# Reviewing a nanobody interface on NocQ, one substitution at a time

Target, NocQ from Actinomycetes (possibly one domain of it): MSETAKTSRTARSSKLVSKVYNAAYKVGFSPWDLGPPMPELVALIEGPDRLAPGRALDLGCGTGGKSIYLAEHGWSVTGADIAPEALRRARKRAGDAGVDVEFVECDLVDIPAGALGGPYDFLLDFGCSHSLRDEAKARYAEGVAGVAAPGATLYLYAFTKGPLSVRPEEIDTAFAPHWDLVSAVPGSVRRTPDAGPMWYRMTRRAA

Starting nanobody, numbered sequentially along the chain shown: DVQLQASGGGSVQAGGSLRLSCVASQNIDRFASMGWYRQVPGSQRERVALIFPDGATYAGSVEGRFTISRDNAKNSIYLQMNNLKPEDSAVYYCRALSEEGYWGQGTQVTVSS

Every structure and every verdict on binding below is computed; nothing here has been measured in an experiment.

## Gly55Arg

The first round replaces Gly55, in CDR2 of the binder, with arginine. The modelled interaction gets weaker, so the starting design remains the parent sequence. Gly55 makes only slight contact with target Glu169, whereas Arg55 lies against that residue and forms a salt bridge with it. Changes appear in CDR3 too. The Arg95 side chain moves its hydrogen bond from the backbone of target Leu181 to that of Val182, and the backbone bond to target Ala184 passes from Ser98 to Leu97. Tyr37 also gains a side-chain hydrogen bond to the Leu181 backbone. The new charge pair is sensible chemistry, but it probably does not make up for the disturbance in CDR3.

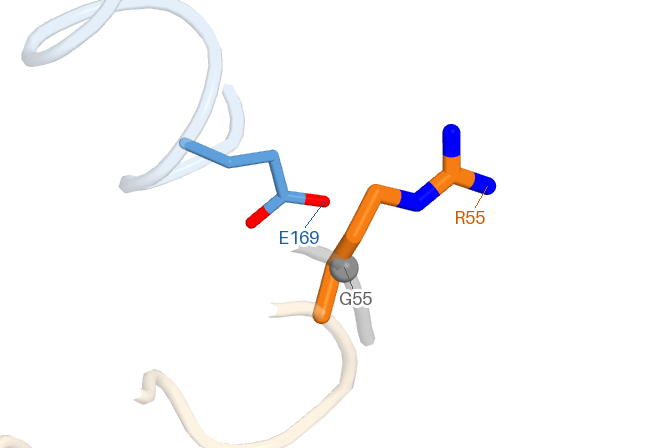
Gly55Arg beside target Glu169, with the old side chain in gray, the new one in orange and the target residue in blue. These views use one predicted model apiece and draw its polar contacts as dashes; the text follows the consensus of the predictions, so the two can differ.

## Leu97Tyr with Glu100Phe

This round changes two CDR3 residues together: Leu97 to tyrosine and Glu100 to phenylalanine. The pair is predicted to be severely damaging, and neither substitution is kept. In the parent sequence, Leu97 rests against target Leu181 and Val182, while Glu100 has slight contact with Val182 and Ser183. With both aromatic residues in place, the model no longer gives a trustworthy placement of the binder, so there are no new contacts to interpret. The added bulk may be hard to fit here, but the round cannot say which residue does the harm.

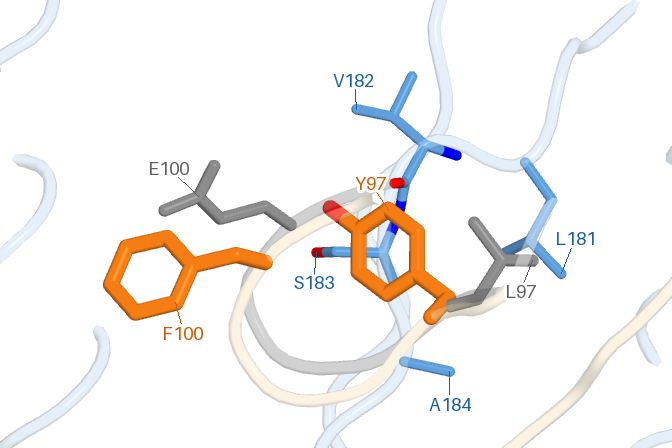
Leu97Tyr and Glu100Phe laid onto the parent complex, near target Leu181, Val182, Ser183 and Ala184.

## Asp54Tyr with Leu97Ala

Here Asp54 in CDR2 becomes tyrosine and Leu97 in CDR3 becomes alanine. Predicted affinity decreases by a large margin, and the parent sequence is unchanged. Asp54 starts with only light contact with target Glu169, while Leu97 has its packing against Leu181 and Val182 to lose. Alanine is still nonpolar but much smaller, so it would be expected to fill less of that space. That is a plausible part of the loss, though Tyr54 may contribute as well. The predicted complex is too uncertain to separate the two.

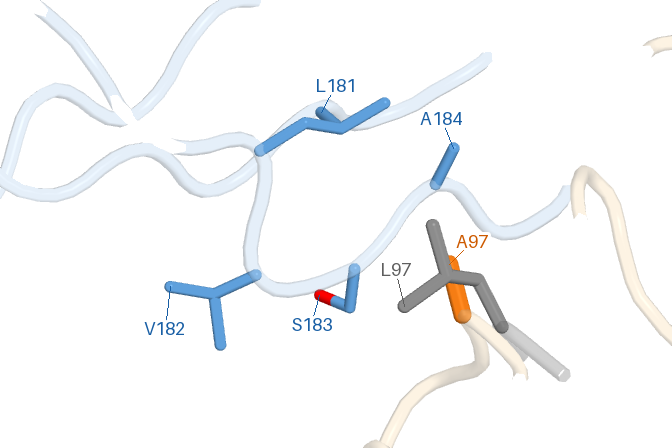
Leu97Ala near target Leu181, Val182, Ser183 and Ala184.

## Leu97Gln

Leu97 now changes alone, to glutamine. The variant scores far below the parent sequence in the modelling, and leucine stays. Because nothing else differs, this result belongs to position 97. Glutamine is similar in length to leucine but polar, and the leucine it replaces sits against the nonpolar side chains of target Leu181 and Val182. The likely problem is placing a polar group where a greasy one was packed. The model offers no dependable arrangement for Gln97 that would show where it goes instead.

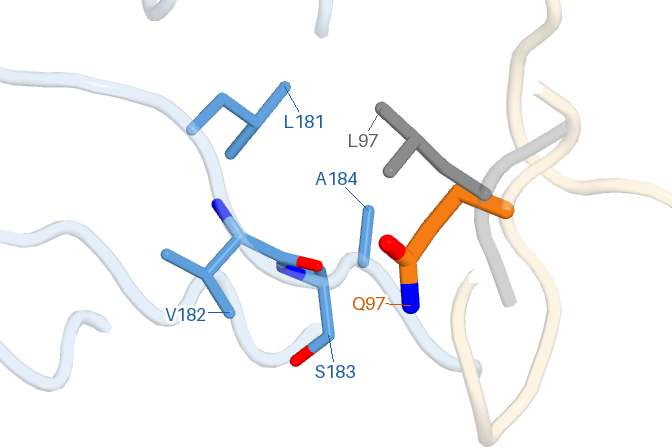
Leu97Gln laid onto the parent complex, near target Leu181, Val182, Ser183 and Ala184.

## Ala56Pro

This substitution puts proline in place of Ala56 in CDR2. It is predicted to be harmful, and the alanine is retained. Neither residue has a lasting contact with the target, so any effect must be indirect. The visible change is at neighboring Asp54, which now packs against target Arg167 but also comes close to Glu169, another negative charge. Repulsion between the two acids may account for some of the loss, although the contacts do not settle the matter.

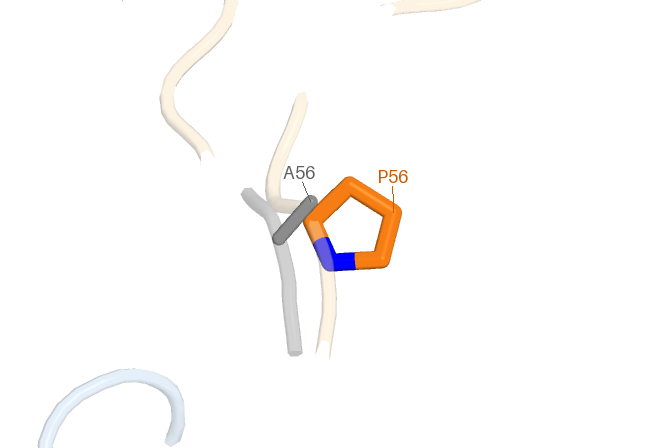
Ala56Pro in CDR2, where no target residue is close enough to be drawn.

## Thr57Val

Thr57, near the end of CDR2, becomes valine. The modelled interaction gets much weaker, so threonine remains in the parent sequence. Thr57 packs against target Glu169 and Asp172 and hydrogen-bonds to Asp172. Valine has nearly the same size and shape but no hydroxyl group, which makes this an informative comparison. The loss is most simply read as the cost of giving up that hydrogen bond beside an acidic residue. No reliable binding arrangement is predicted for the valine variant.

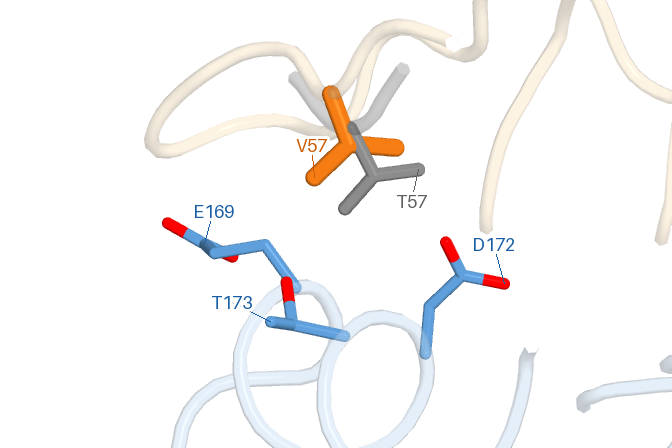
Thr57Val near target Glu169, Asp172 and Thr173.

## Arg95Tyr

At the start of CDR3, Arg95 becomes tyrosine. The variant is predicted to be damaging, and arginine stays. The Arg95 side chain hydrogen-bonds to the backbone of target Leu181. Tyrosine can also form hydrogen bonds, but it is aromatic and lacks arginine's positive charge, and the model does not place it with confidence. The likeliest reading is that tyrosine cannot replace the arginine's polar contact from this position.

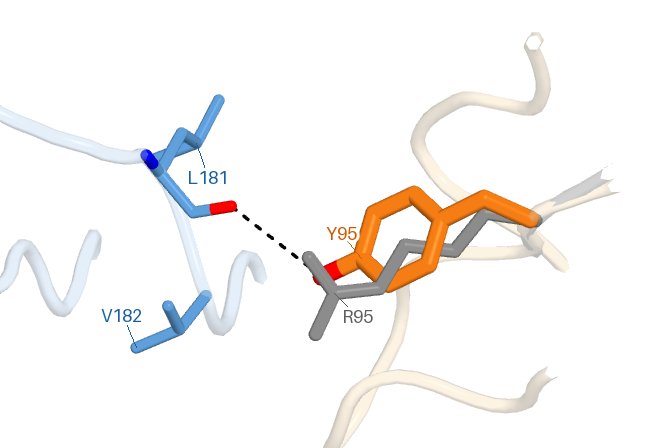
Arg95Tyr near target Leu181 and Val182.

## Thr57Ser with Glu99Arg

Two substitutions arrive together: Thr57 to serine in CDR2 and Glu99 to arginine in CDR3. Predicted affinity increases by a large margin, and both enter the parent sequence. Ser57 keeps the hydroxyl group, the packing against target Glu169 and Asp172, and the hydrogen bond to Asp172. Glu99 has slight contact with Ser183 and Val185; Arg99 has similarly light contact with Val182 through Val185. These modest differences do not explain so large a gain. Reversing the charge at position 99 is the bigger chemical change, but the round does not isolate its effect from that of serine.

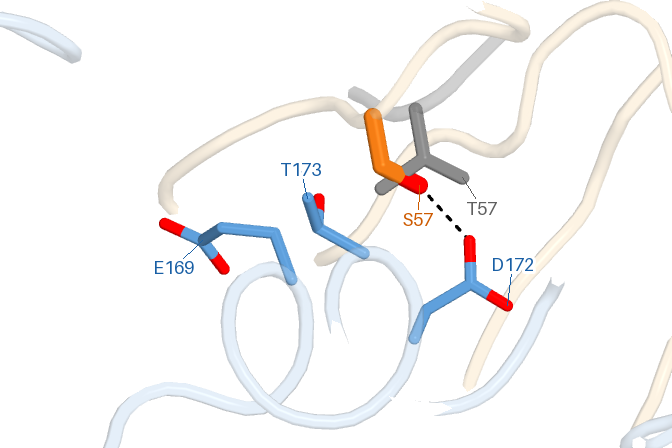
Thr57Ser near target Glu169, Asp172 and Thr173.

## Leu50Met with Glu100Asp

In this round Leu50 in CDR2 becomes methionine and Glu100 in CDR3 becomes aspartate. The pair is predicted to be harmless but no improvement, so the parent sequence keeps Leu50 and Glu100. Met50 packs against target Asp172, where Leu50 has only light contact with Asp172 and Leu181. Asp100 retains the slight contact with Val182 made by glutamate. Both replacements preserve the general character of the originals, one nonpolar and the other acidic, which may be why little changes overall.

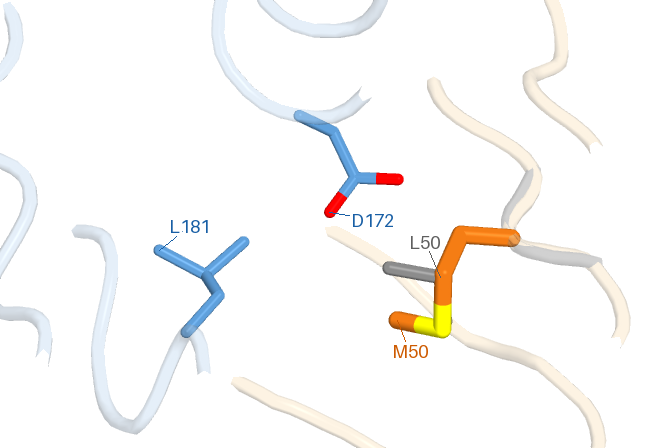
Leu50Met near target Asp172 and Leu181.

## Leu97Ile

Position 97 changes again, this time from leucine to isoleucine. The substitution is predicted to be helpful, and Ile97 joins the parent sequence. Leu97 packs against target Leu181 and Val182; Ile97 keeps the contact with Leu181 and packs against Ser183 instead of Val182. Nearby, Arg99 now packs against Val185. Isoleucine has the same size and nonpolar character as leucine but a different branching pattern, which may suit this surface slightly better. The new packing by Arg99 may also contribute.

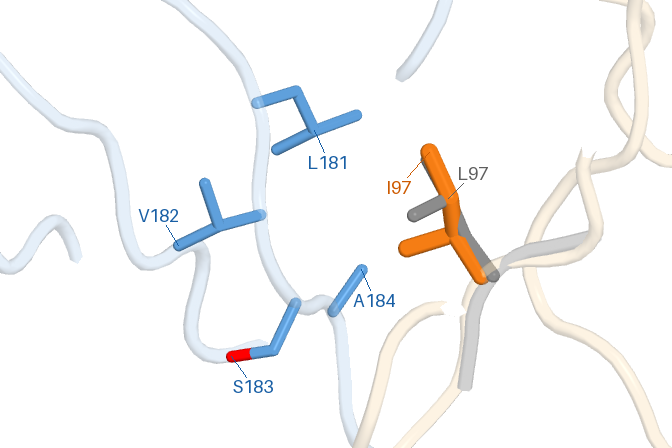
Leu97Ile near target Leu181, Val182, Ser183 and Ala184.

## Ala32Glu

Ala32, in CDR1, becomes glutamate. The variant scores level with the parent sequence in the modelling, so alanine remains. Ala32 packs against target Ala184. Glu32 keeps that contact and extends it to Met198, but the wider reach brings no predicted benefit. A plausible reason is that a charged side chain gains little from lying against nonpolar neighbors.

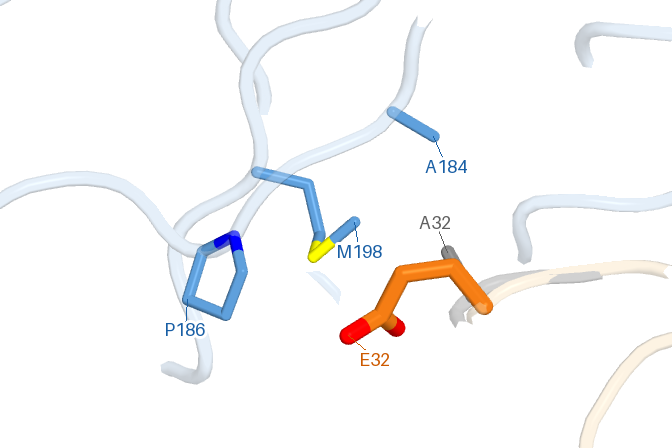
Ala32Glu near target Ala184, Pro186 and Met198.

## Gly101Met

Late in CDR3, Gly101 becomes methionine. The modelled interaction gets far weaker, and glycine is kept. Gly101 has only light contact with target Val182, yet the position proves sensitive. Methionine is nonpolar, so polarity is an unlikely culprit; its long side chain may simply need more room than this close approach allows. The complex is not predicted reliably enough to show a specific clash.

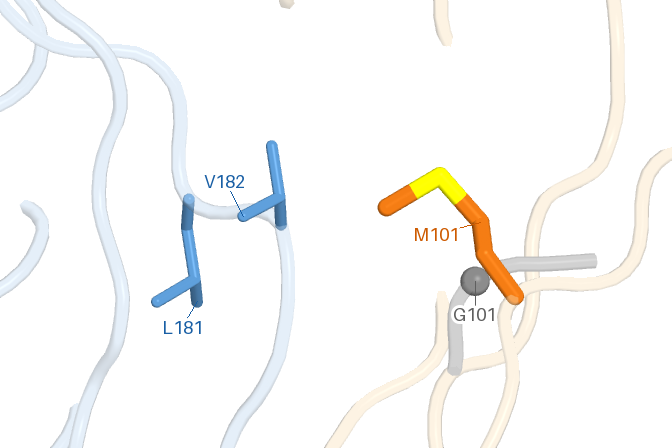
Gly101Met laid onto the parent complex, near target Leu181 and Val182.

## Ser57Gln with Gly101Leu

This round pairs Ser57 to glutamine in CDR2 with Gly101 to leucine in CDR3. Together they are predicted to be highly damaging, and neither is carried forward. Ser57 packs against and hydrogen-bonds to target Asp172, while Gly101 lightly touches Val182. Both replacements are considerably larger than the residues they displace, so crowding is a reasonable suspicion at either site. The model finds no convincing arrangement for the variant, and the blame cannot be divided.

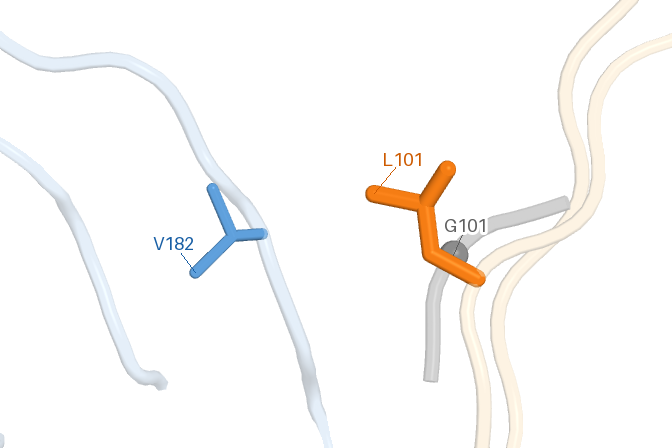
Gly101Leu laid onto the parent complex, near target Val182.

## Gly101Ala

Gly101 now becomes alanine, adding a single methyl group. The variant scores above the parent sequence in the modelling, and Ala101 is carried forward. In place of glycine's light contact, Ala101 packs against target Val182 and forms a backbone-to-backbone hydrogen bond with it. The rest of CDR3 gains contacts as well: Arg95 forms a salt bridge with target Asp180, while the backbones of Ser98 and Arg99 hydrogen-bond to Ser183. A small nonpolar side chain appears to fit here and to accompany a better-engaged loop.

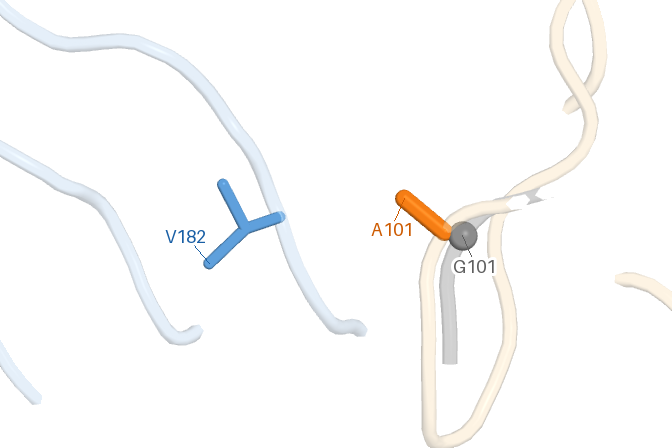
Gly101Ala near target Val182.

## Asp54Thr

Asp54, in CDR2, becomes threonine. The substitution is predicted to be tolerated, with no real gain or loss, so aspartate stays in the parent sequence. Asp54 makes slight contact with target Arg167 and Glu169. Thr54 forms a hydrogen bond with Glu169, and elsewhere the side chain of Gln44 gains one to the backbone of Ala206. Removing a negative charge close to Glu169 is reasonable chemistry, but the extra bonds do not translate into stronger predicted binding.

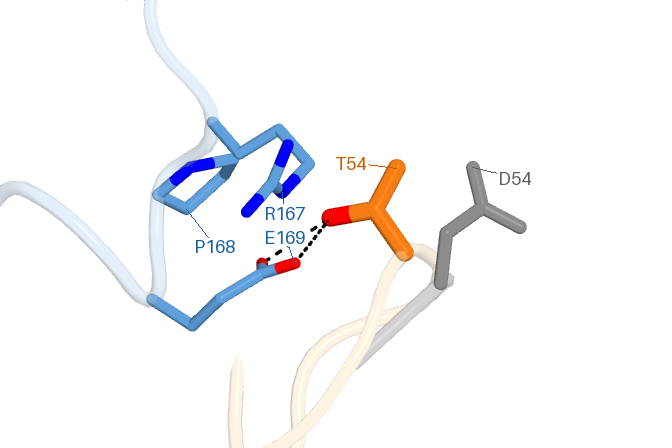
Asp54Thr near target Arg167, Pro168 and Glu169.

## Arg99Asp

Arg99, in CDR3, becomes aspartate. Predicted affinity decreases sharply, and arginine remains. Asp99 keeps the backbone hydrogen bond to target Ser183 but loses the packing that the arginine side chain makes against Val185. Ala101 also loses its packing against Val182. The surviving backbone bond is evidently not enough in the model. Aspartate is shorter and carries the opposite charge, and either difference could be responsible.

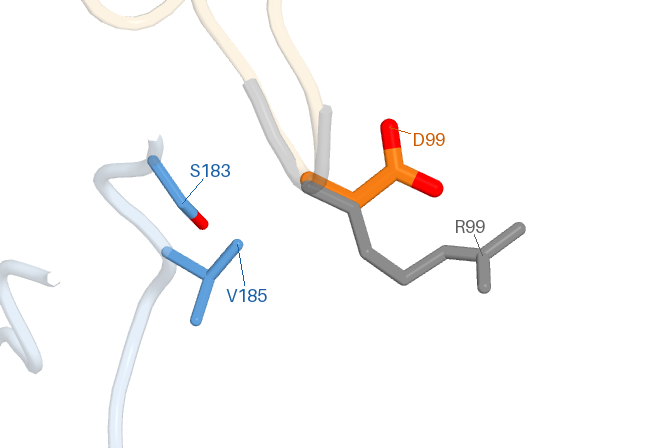
Arg99Asp near target Ser183 and Val185.

## Pro53Glu

Pro53, in CDR2, becomes glutamate. The modelled interaction is essentially unchanged, and proline stays. Neither residue makes lasting contact with the target. Elsewhere, Gln44 gains a side-chain hydrogen bond to the backbone of target Ala206, while Arg47 loses packing against Asp172 and Ala176. These shifts may offset each other, which would fit a site that has little direct influence on binding.

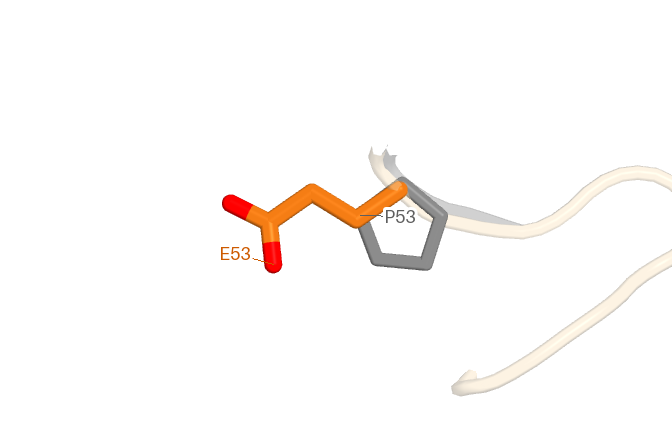
Pro53Glu in CDR2, where no target residue is close enough to be drawn.

## The best design

The best design overall is the Gly101Ala variant, which carries Thr57Ser, Leu97Ile, Glu99Arg and Gly101Ala. It is predicted to bind far more strongly than the starting nanobody.

Best nanobody: DVQLQASGGGSVQAGGSLRLSCVASQNIDRFASMGWYRQVPGSQRERVALIFPDGASYAGSVEGRFTISRDNAKNSIYLQMNNLKPEDSAVYYCRAISREAYWGQGTQVTVSS

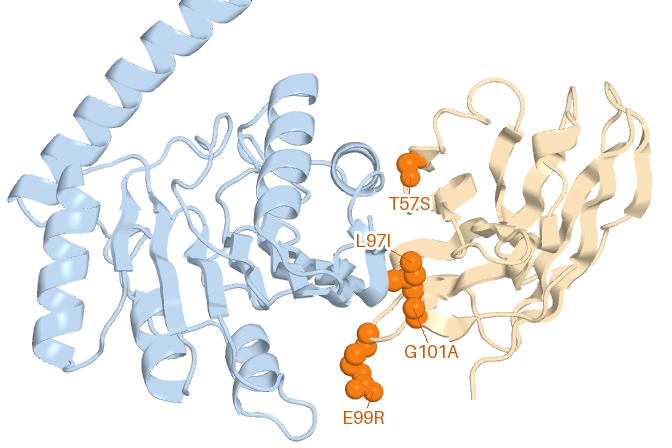
The whole final complex, with the target in pale blue, the binder in pale orange and the side chains that differ from the start as orange spheres.

## What NocQ wants from a binder

The predictions favor a CDR3 that lies closely along target residues Asp180 to Val185. Position 97 wants a mid-sized, branched nonpolar side chain: isoleucine does best, leucine is workable, and glutamine fails on its own. Tyrosine and alanine also appear in failed designs, but always with a second change. Position 101 wants to stay small. Alanine improves on glycine, methionine is badly tolerated, and leucine fails in company with Ser57Gln.

Arginine is the favored choice at positions 95 and 99. Arg95 reaches Asp180 and the Leu181 backbone, and tyrosine is a poor substitute. Arg99 packs against Val185, and aspartate is clearly worse there. The original glutamate is probably less suitable too, though it was replaced alongside Thr57Ser.

In CDR2, position 57 needs a small side chain with a hydroxyl group to hydrogen-bond with Asp172. Serine and threonine both make that bond; valine, which cannot, is strongly disfavored. Phe52, packed against Pro168, Glu169, Asp172 and Leu181, and Arg47, paired with Asp172, look worth keeping, although neither is tested by substitution.

Positions 32, 53 and 54 tolerate the single changes Ala32Glu, Pro53Glu and Asp54Thr without predicted benefit, and Leu50Met with Glu100Asp is likewise neutral. Gly55Arg and Ala56Pro are best avoided. Above all, an added contact is not a reliable sign of improvement: the new salt bridge at position 55 comes with weaker predicted binding.